The target is an XRE family transcriptional regulator from Paenibacillaceae.

Target sequence: MAKRRFVTNIQEVRKERGMTQQEVGQGFRKPVDITMISRWERGVVRPTATNLLELARVLKINPAKLHFVEDRQDSL

Starting nanobody, numbered sequentially along the chain: QVQLVETGGGLVQPGGSLRLSCTASGFSSSLSLMTWYRQAPGKQRELVAVINGSGTLTNYTDSVRGRFTISRDNTKNMVYLQMNSLKPEDTAVYYCNVLYSDSWGQGTQVTVSS

Modelled complex:
């Protein structure tokens, strides 16, 4: 089982915007599969900087308001 | 303005349990991540636990993983930290906060000592 590494507010932001995961993925200039949206929302993988900016654009939010918090320490 | 009140601290023996509570007011967004930090004498404040707005994602610093549980009750605007199997190393003032807020409460002292 992959250890959850990040706590994030992506899902809450998406739901606040009334969007489905598919709608978010389709909003990317190169569409992103719903599986990857789900992995970002569950904190399994951190989006790249480029994808984070696109995600913020699609979600209509300042990128600084999308949070990914890893427990500090030695690496989760 | 965010206001934070931490309660539930005290003196407890090693192996004991405490439940910390945090009342947060002055904000209303379920988009906010909530955190617990602690600061032992002479040390920097460190992140202990974090929880997302819906309570579906949590994470912990390694030294407390498996012993501490963060939870929240959005109907009461409360955040909790259940602390089990306490060790002397857990002795600190504990603070809750909204992620990236510069407003801090007074904290609650937890002392684990024989």
């Amino acid at each position: 089982m992959a250890k959850r590494r990040f706590v994030t507010n992506i899902q809450e932001v998406r739901k606040e915007r009334g969007m489905t995961q598919q709608e978010v993925g389709q909003g990317f200039r190169k569409p992103v599969d719903i599986t990857m949206i789900s992995r970002w929302e569950r904190g399994v993988v951190r989006p790249t900087a480029t994808n984070l900016l696109e995600l913020a654009r699609v979600l209509k939010i300042n990128p600084a308001k999308l949070h990914f918090v890893e427990d500090r320490q030695d690496s989760l | 303005q965010v206001q934070l009140v931490e309660t539930g601290g005290g003196l407890v023996q090693p192996g004991g349990s405490l439940r910390l509570s945090c009342t947060a007011s002055g904000f209303s967004s379920s988009l906010s991540l909530m955190t617990w930090y602690r600061q032992a004498p002479g040390k920097q404040r460190e992140l202990v636990a974090v929880i997302n707005g819906s309570g579906t994602l949590t994470n912990y610093t390694d030294s407390v993983r498996g012993r501490f549980t963060i939870s929240r009750d959005n109907t009461k605007n409360m955040v909790y930290l259940q602390m089990n199997s306490l060790k002397p190393e857990d002795t600190a003032v504990y603070y809750c906060n909204v992620l990236y807020s510069d407003s801090w409460g007074q904290g609650t002292q937890v002392t684990v000592s024989s």

The structures and binding effects described here were all computed, and none was measured.

## Step 1: Position 59

Changing N to I at position 59, in the nanobody's CDR2, was expected to enhance affinity. N59 had made a hydrogen bond to the backbone of target R5. Isoleucine gave that up and settled against target V7, V69 and D71, and the two greasy valines may have suited it better than a polar amide. I59 entered the parent sequence, the best design so far.

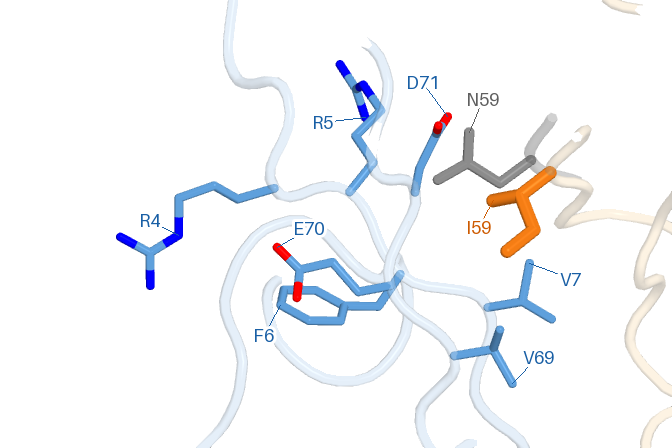
N to I at position 59, with the old side chain in gray, the new one in orange and target residues, including R5, V7, V69 and D71, in blue. Here and below, any dashes link polar atoms that lie close in one sampled model; some don't hold up in repeat predictions, and the text doesn't count them.

## Step 2: Position 99

For L to Y at position 99, in CDR3, the predicted effect was negative. Both side chains lay against target H67 and V69, so the contacts alone did not explain the loss. A flat, bulky ring may have fitted less comfortably than leucine, which stayed.

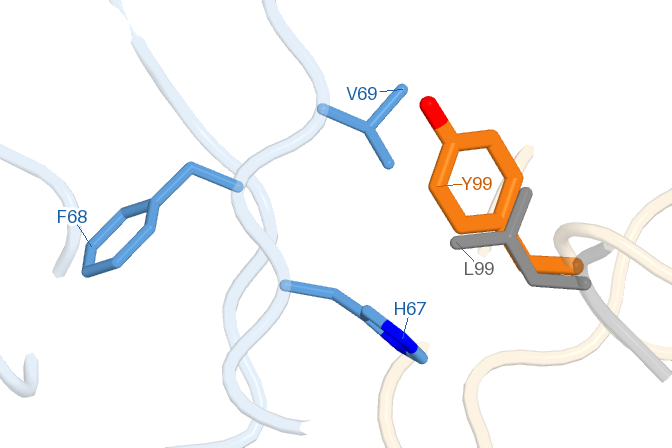
L to Y at position 99, beside target H67 and V69.

## Step 3: Positions 54 and 57

Two CDR2 changes, S to T at position 54 and L to F at position 57, were together expected to reduce affinity sharply. In the parent sequence, S54 hydrogen-bonded to target E12, while L57 rested against target V7 and R42. The variant could not be placed reliably on the target. Either added bulk might have interfered, and both changes were dropped.

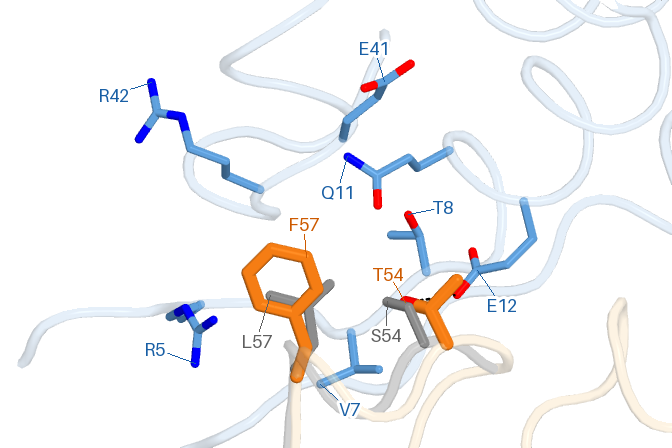
S to T at position 54 and L to F at position 57, near target V7, E12 and R42.

## Step 4: Position 59

The change from I to G at position 59 had a positive predicted effect and was carried forward. Glycine only grazed target V7 and D71, losing isoleucine's fuller contact, but the neighboring nanobody residue Y60 gained a backbone hydrogen bond to D71. Removing the side chain may have let the main chain approach more closely. Isoleucine's earlier advantage therefore did not mean that this position needed a hydrophobic side chain.

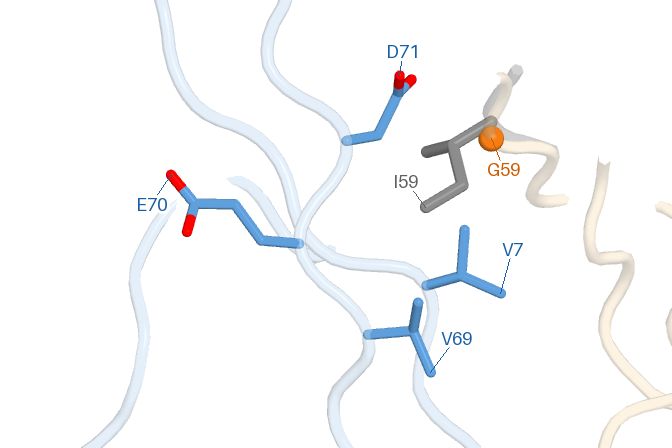
I to G at position 59, near target V7, V69 and D71.

## Step 5: Position 57

Swapping L for E at position 57 was expected to reduce affinity greatly. Glutamate might seem a natural partner for target R42, but the model found no dependable binding arrangement. Leucine had also covered target V7, and burying a charge against that nonpolar side chain would probably be costly. L57 remained.

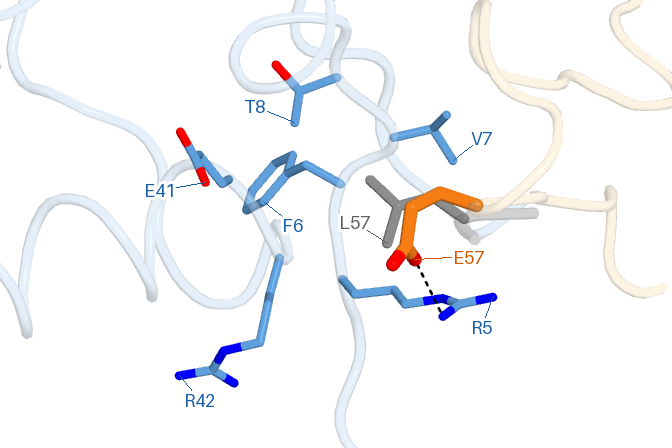
L to E at position 57, with target V7, E41 and R42.

## Step 6: Positions 52 and 53

N to A at position 52, paired with G to K at position 53, had a strongly negative predicted effect. The nanobody's N52 had both leaned on target E12 and hydrogen-bonded to it, whereas alanine only brushed target V7, T8 and E12. Lysine, despite its complementary charge, made as little contact with E12 as glycine had. The lost bond was a plausible cause, though the two changes could not be separated. Neither was kept.

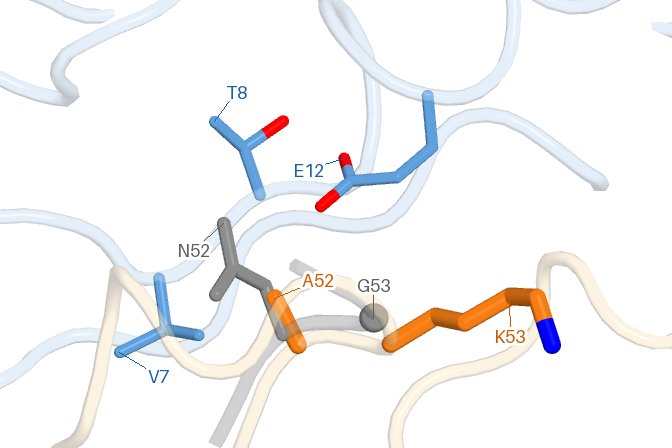
N to A at position 52 and G to K at position 53, near target V7, T8 and E12.

## Step 7: Positions 33 and 53

This step combined L to Y at position 33 with G to R at position 53, and the pair was expected to reduce affinity severely. L33, in CDR1, had nestled against target V7, N9 and H67, while G53 skimmed target E12. With two larger side chains, no trustworthy complex emerged. Crowding at either site was possible, and the parent sequence stood.

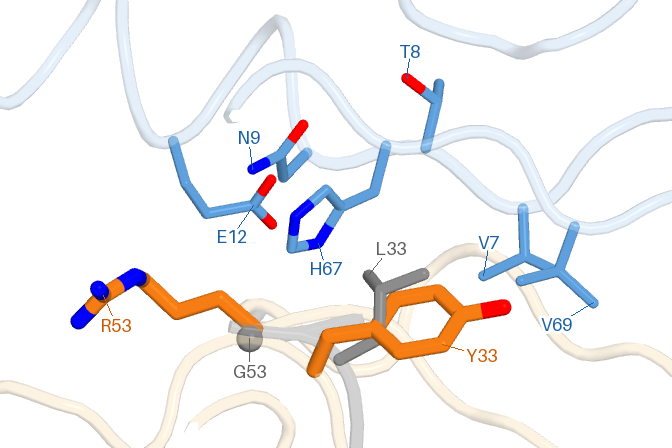
L to Y at position 33 and G to R at position 53, overlaid on the earlier design's pose near target V7, N9, E12 and H67.

## Step 8: Positions 52 and 53

With N to S at position 52 and G to S at position 53, the predicted effect was strongly negative, and both were discarded. Serine can form hydrogen bonds, but S52 made none to target E12, perhaps because it was too short, and S53 hardly met that residue. The nanobody's S54 gained close contact with E12 but lost its backbone bond to it, and L33 lost contact with target N9. As in step 6, the loss could not be assigned to one change.

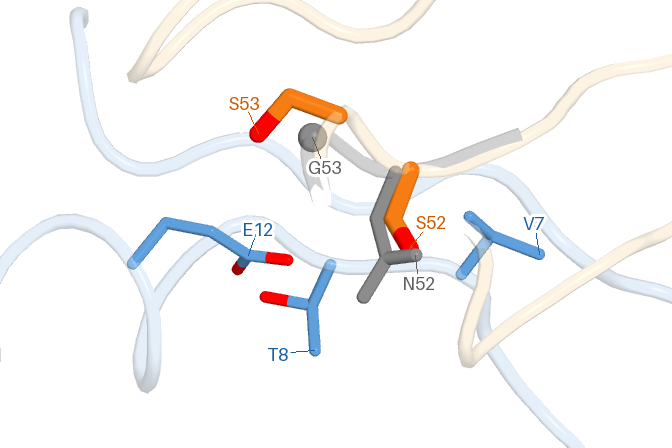
N to S at position 52 and G to S at position 53, beside target V7, T8 and E12.

## Step 9: Position 31

Replacing L with S at position 31, in CDR1, left predicted affinity about the same. Leucine had lain along target E12, V13 and E16, with its backbone hydrogen-bonded to target N9. Serine kept that bond and the E12 contact, lost V13 and formed a hydrogen bond to E16. The nanobody's G53 also gained a backbone bond to E12. Polar gains seemed to offset the lost nonpolar contact, and L31 was retained.

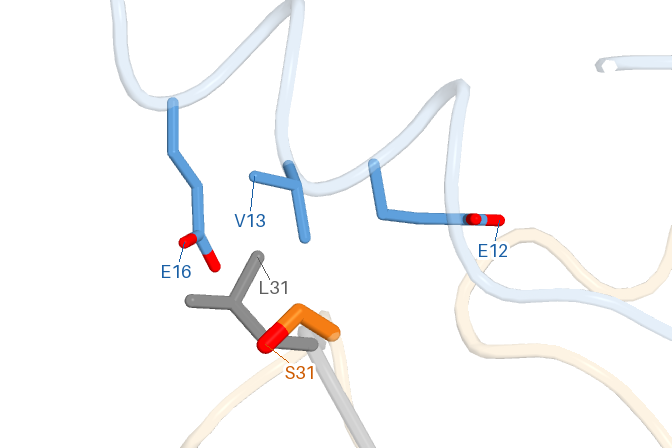
L to S at position 31, against target E12, V13 and E16.

## Step 10: Position 33

On its own, L to Y at position 33 was expected to reduce affinity substantially. Tyrosine lost target V7 and met T8, N9, E12 and H67 as the nanobody shifted. Its framework residues T35, Y37 and L47 reached target H67, but its L31 lost the backbone bond to N9 and contact with target E12 and V13. The ring apparently did not fit leucine's space, and it was not kept. This change alone could account for the loss in step 7, leaving the effect of arginine at position 53 unknown.

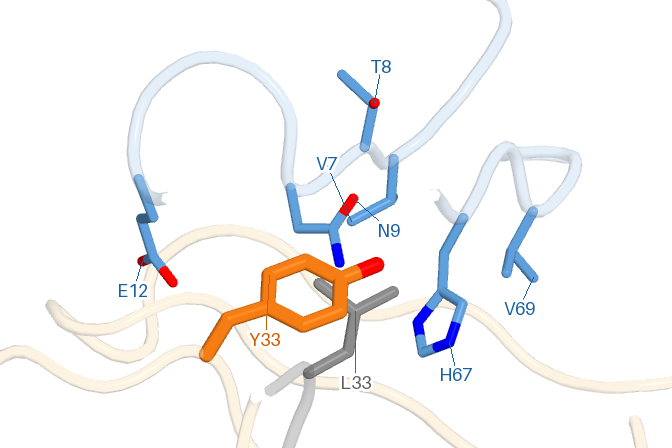
L to Y at position 33, among target V7, T8, N9, E12 and H67.

## Step 11: Position 99

A large negative effect was predicted for L to S at position 99. Leucine had covered target H67 and V69, while the serine variant had no reliably modelled position on the target. A small polar side chain probably left too much of that patch uncovered. L99 stayed.

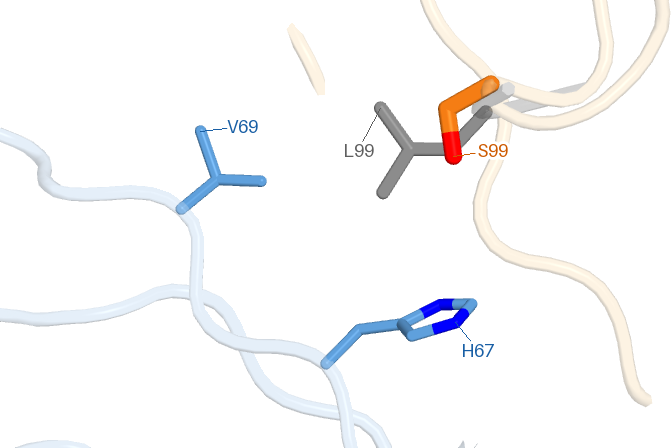
L to S at position 99, superimposed on the earlier design's pose near target H67 and V69.

## Step 12: Position 33

The change from L to M at position 33 was expected to make little difference to affinity. Methionine preserved the contacts with target V7, N9 and H67 and added T8. Elsewhere in the nanobody, G53 gained a backbone bond to target E12, while L31 lost its bond to N9 and its contact with target V13. A flexible nonpolar chain seemed to fit where tyrosine had not, but leucine remained in the parent sequence.

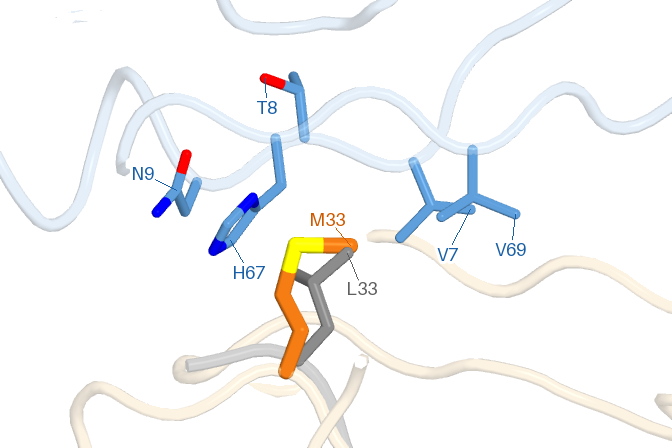
L to M at position 33, with target V7, T8, N9 and H67.

## Step 13: Position 33

For L to K at position 33, the predicted effect was heavily negative, and the change was dropped. No convincing complex was obtained. Lysine is long and flexible like methionine, so the likelier problem was its charge, placed where leucine had met target V7, N9 and H67.

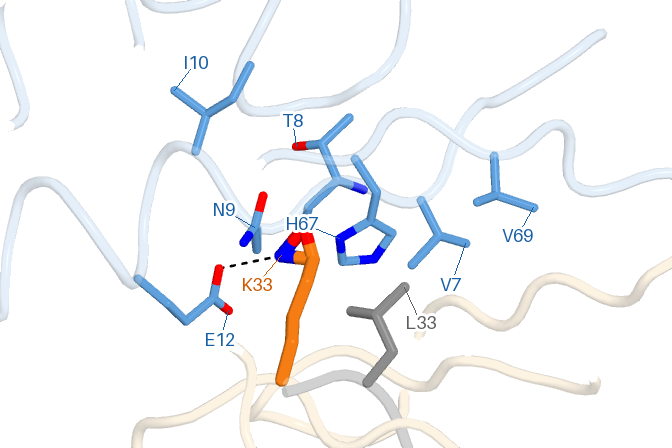
L to K at position 33, near target V7, N9 and H67.

## Step 14: Position 99

Exchanging L for Q at position 99 was expected to reduce affinity. Glutamine still reached target V69 but lost H67. Its length may explain why it fared better than serine, although its polar tip seemed a poor substitute for leucine's hydrocarbon branch. The parent sequence was unchanged.

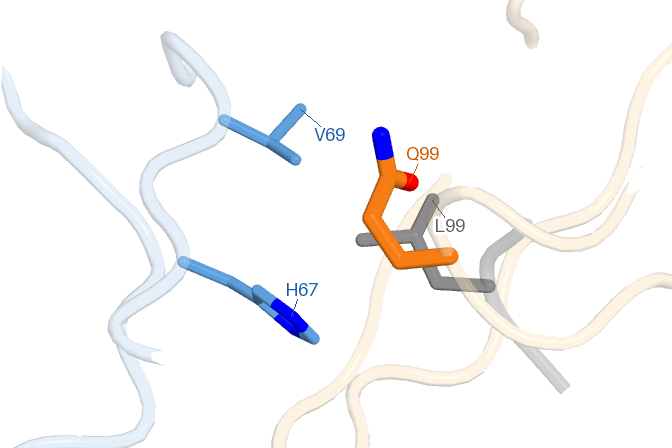
L to Q at position 99, beside target H67 and V69.

## Step 15: Positions 30 and 54

Together, S to Q at position 30 and S to L at position 54 were expected to enhance affinity, and both joined the parent sequence. S30 had only grazed target E12, and glutamine made no consistent contact. Leucine at 54 gave up serine's side-chain hydrogen bond to E12, kept the backbone one and spread across target Q11, E12 and K15. The nanobody's G53 added a backbone bond to E12.

Those polar helix residues have hydrocarbon stems that a leucine can cover. This made position 54 the likelier source of the gain, but neither change was tested alone.

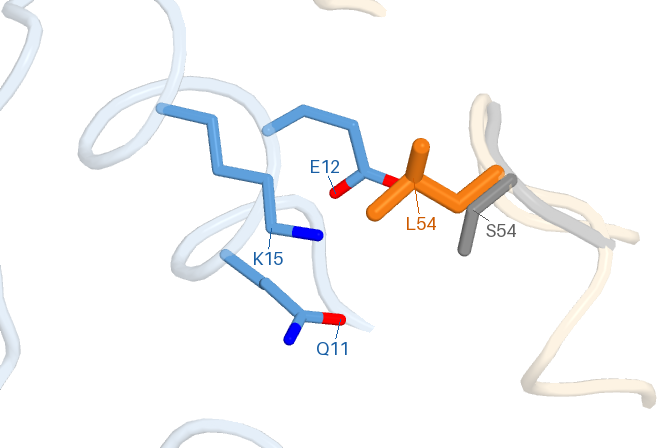
S to L at position 54, against target Q11, E12 and K15.

## Step 16: Position 99

The predicted effect of L to F at position 99 was negative, so leucine stayed. Like tyrosine, phenylalanine kept contact with target H67 and V69, leaving no obvious lost interaction. Since it lacks tyrosine's hydroxyl, the size or shape of the ring seemed the more likely drawback in both cases.

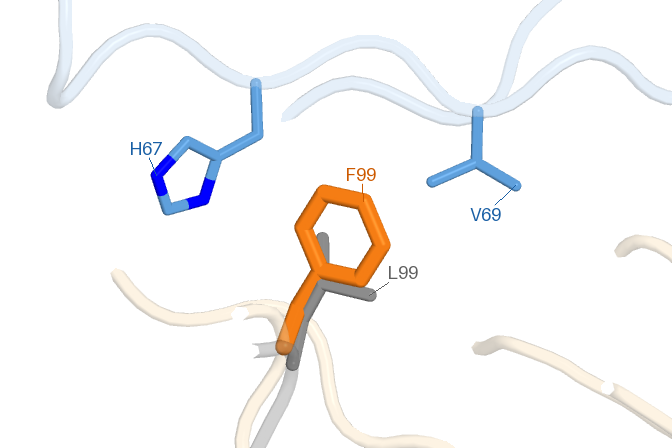
L to F at position 99, next to target H67 and V69.

## Step 17: Position 31

Changing L to I at position 31 had an essentially neutral predicted effect and was not adopted. Isoleucine held the backbone bond to target N9 and the contacts with E12 and V13, losing only E16. Alongside the serine result, this suggested that the side chain's identity mattered little here.

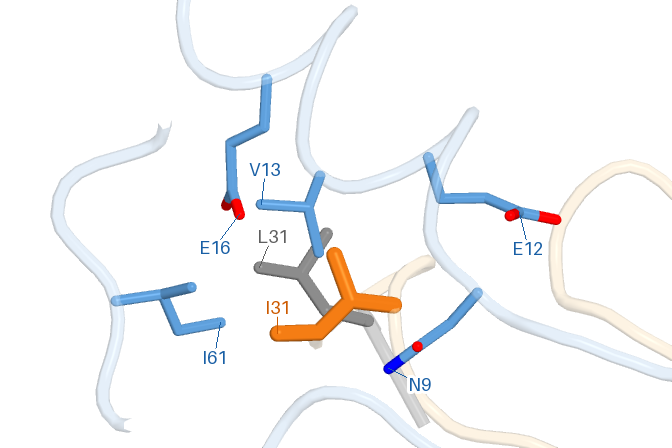
L to I at position 31, with target N9, E12, V13 and E16.

## Step 18: Position 57

L to A at position 57 was expected to reduce affinity markedly. Alanine still touched target V7 but no longer reached R42. Given the glutamate result, the site appeared to need both nonpolar character and enough length to span the two residues. L57 was kept.

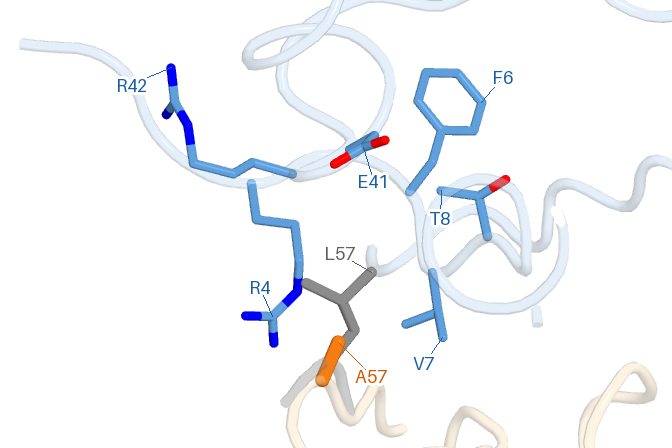
L to A at position 57, near target V7 and R42.

## Step 19: Position 52

With L in place of N at position 52, the predicted effect was strongly negative. The variant could not be modelled on the target with confidence. Leucine is close to asparagine in size, but its side chain cannot hydrogen-bond to target E12. This single change supported the inference that losing the bond had also hurt in steps 6 and 8. N52 remained.

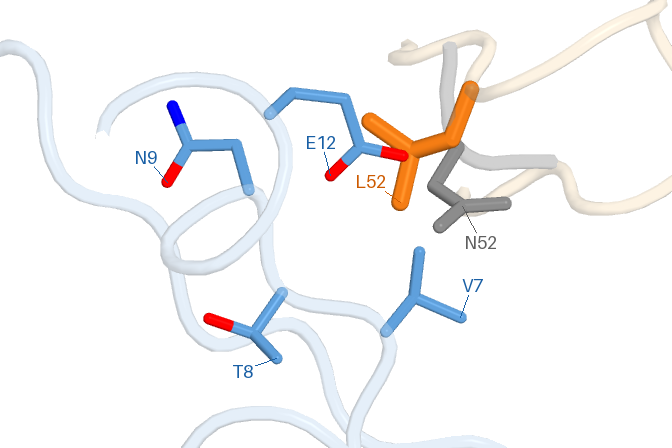
N to L at position 52, near target V7, T8, N9 and E12.

## What the predictions favor

The best design came from step 15 and differed from the start by S to Q at position 30, S to L at position 54 and N to G at position 59. Its interface was modelled with confidence, and its predicted affinity was far better than that of the starting nanobody.

Final sequence: QVQLVETGGGLVQPGGSLRLSCTASGFSSQLSLMTWYRQAPGKQRELVAVINGLGTLTGYTDSVRGRFTISRDNTKNMVYLQMNSLKPEDTAVYYCNVLYSDSWGQGTQVTVSS

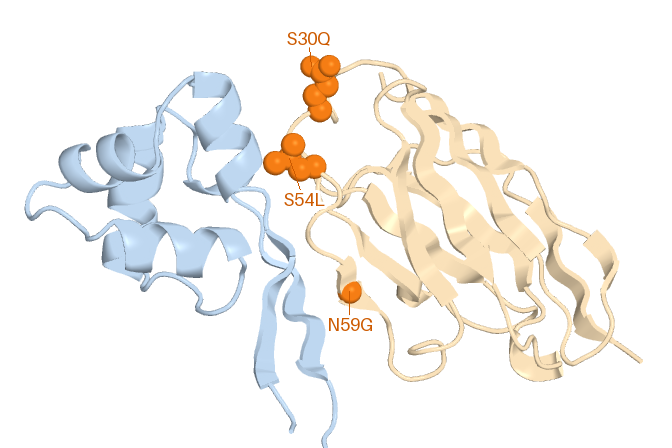
The final complex, with the target in pale blue, the nanobody in pale orange and side chains that differ from the start as orange spheres.

Over target V7, R42, H67 and V69, the predictions favored medium-sized aliphatic side chains: leucine at nanobody positions 33, 57 and 99, with methionine tolerated at 33. The nanobody's V50 and Y100 also contacted this surface, and its R65 formed a salt bridge with target D71, but none of these was varied.

At target E12, the favored arrangement was a hydrogen bond from nanobody N52, backbone bonds from G53 and L54, and L54 lying along the helix. The evidence for L54 came only in combination with Q30, and G53 was never changed alone. Position 31 accepted leucine, isoleucine or serine, each keeping the backbone bond to target N9, while position 59 did best with glycine.

The predictions argued against aromatic rings at nanobody positions 33 and 99, lysine at 33, glutamate or alanine at 57, polar side chains at 99, and giving up the asparagine at 52.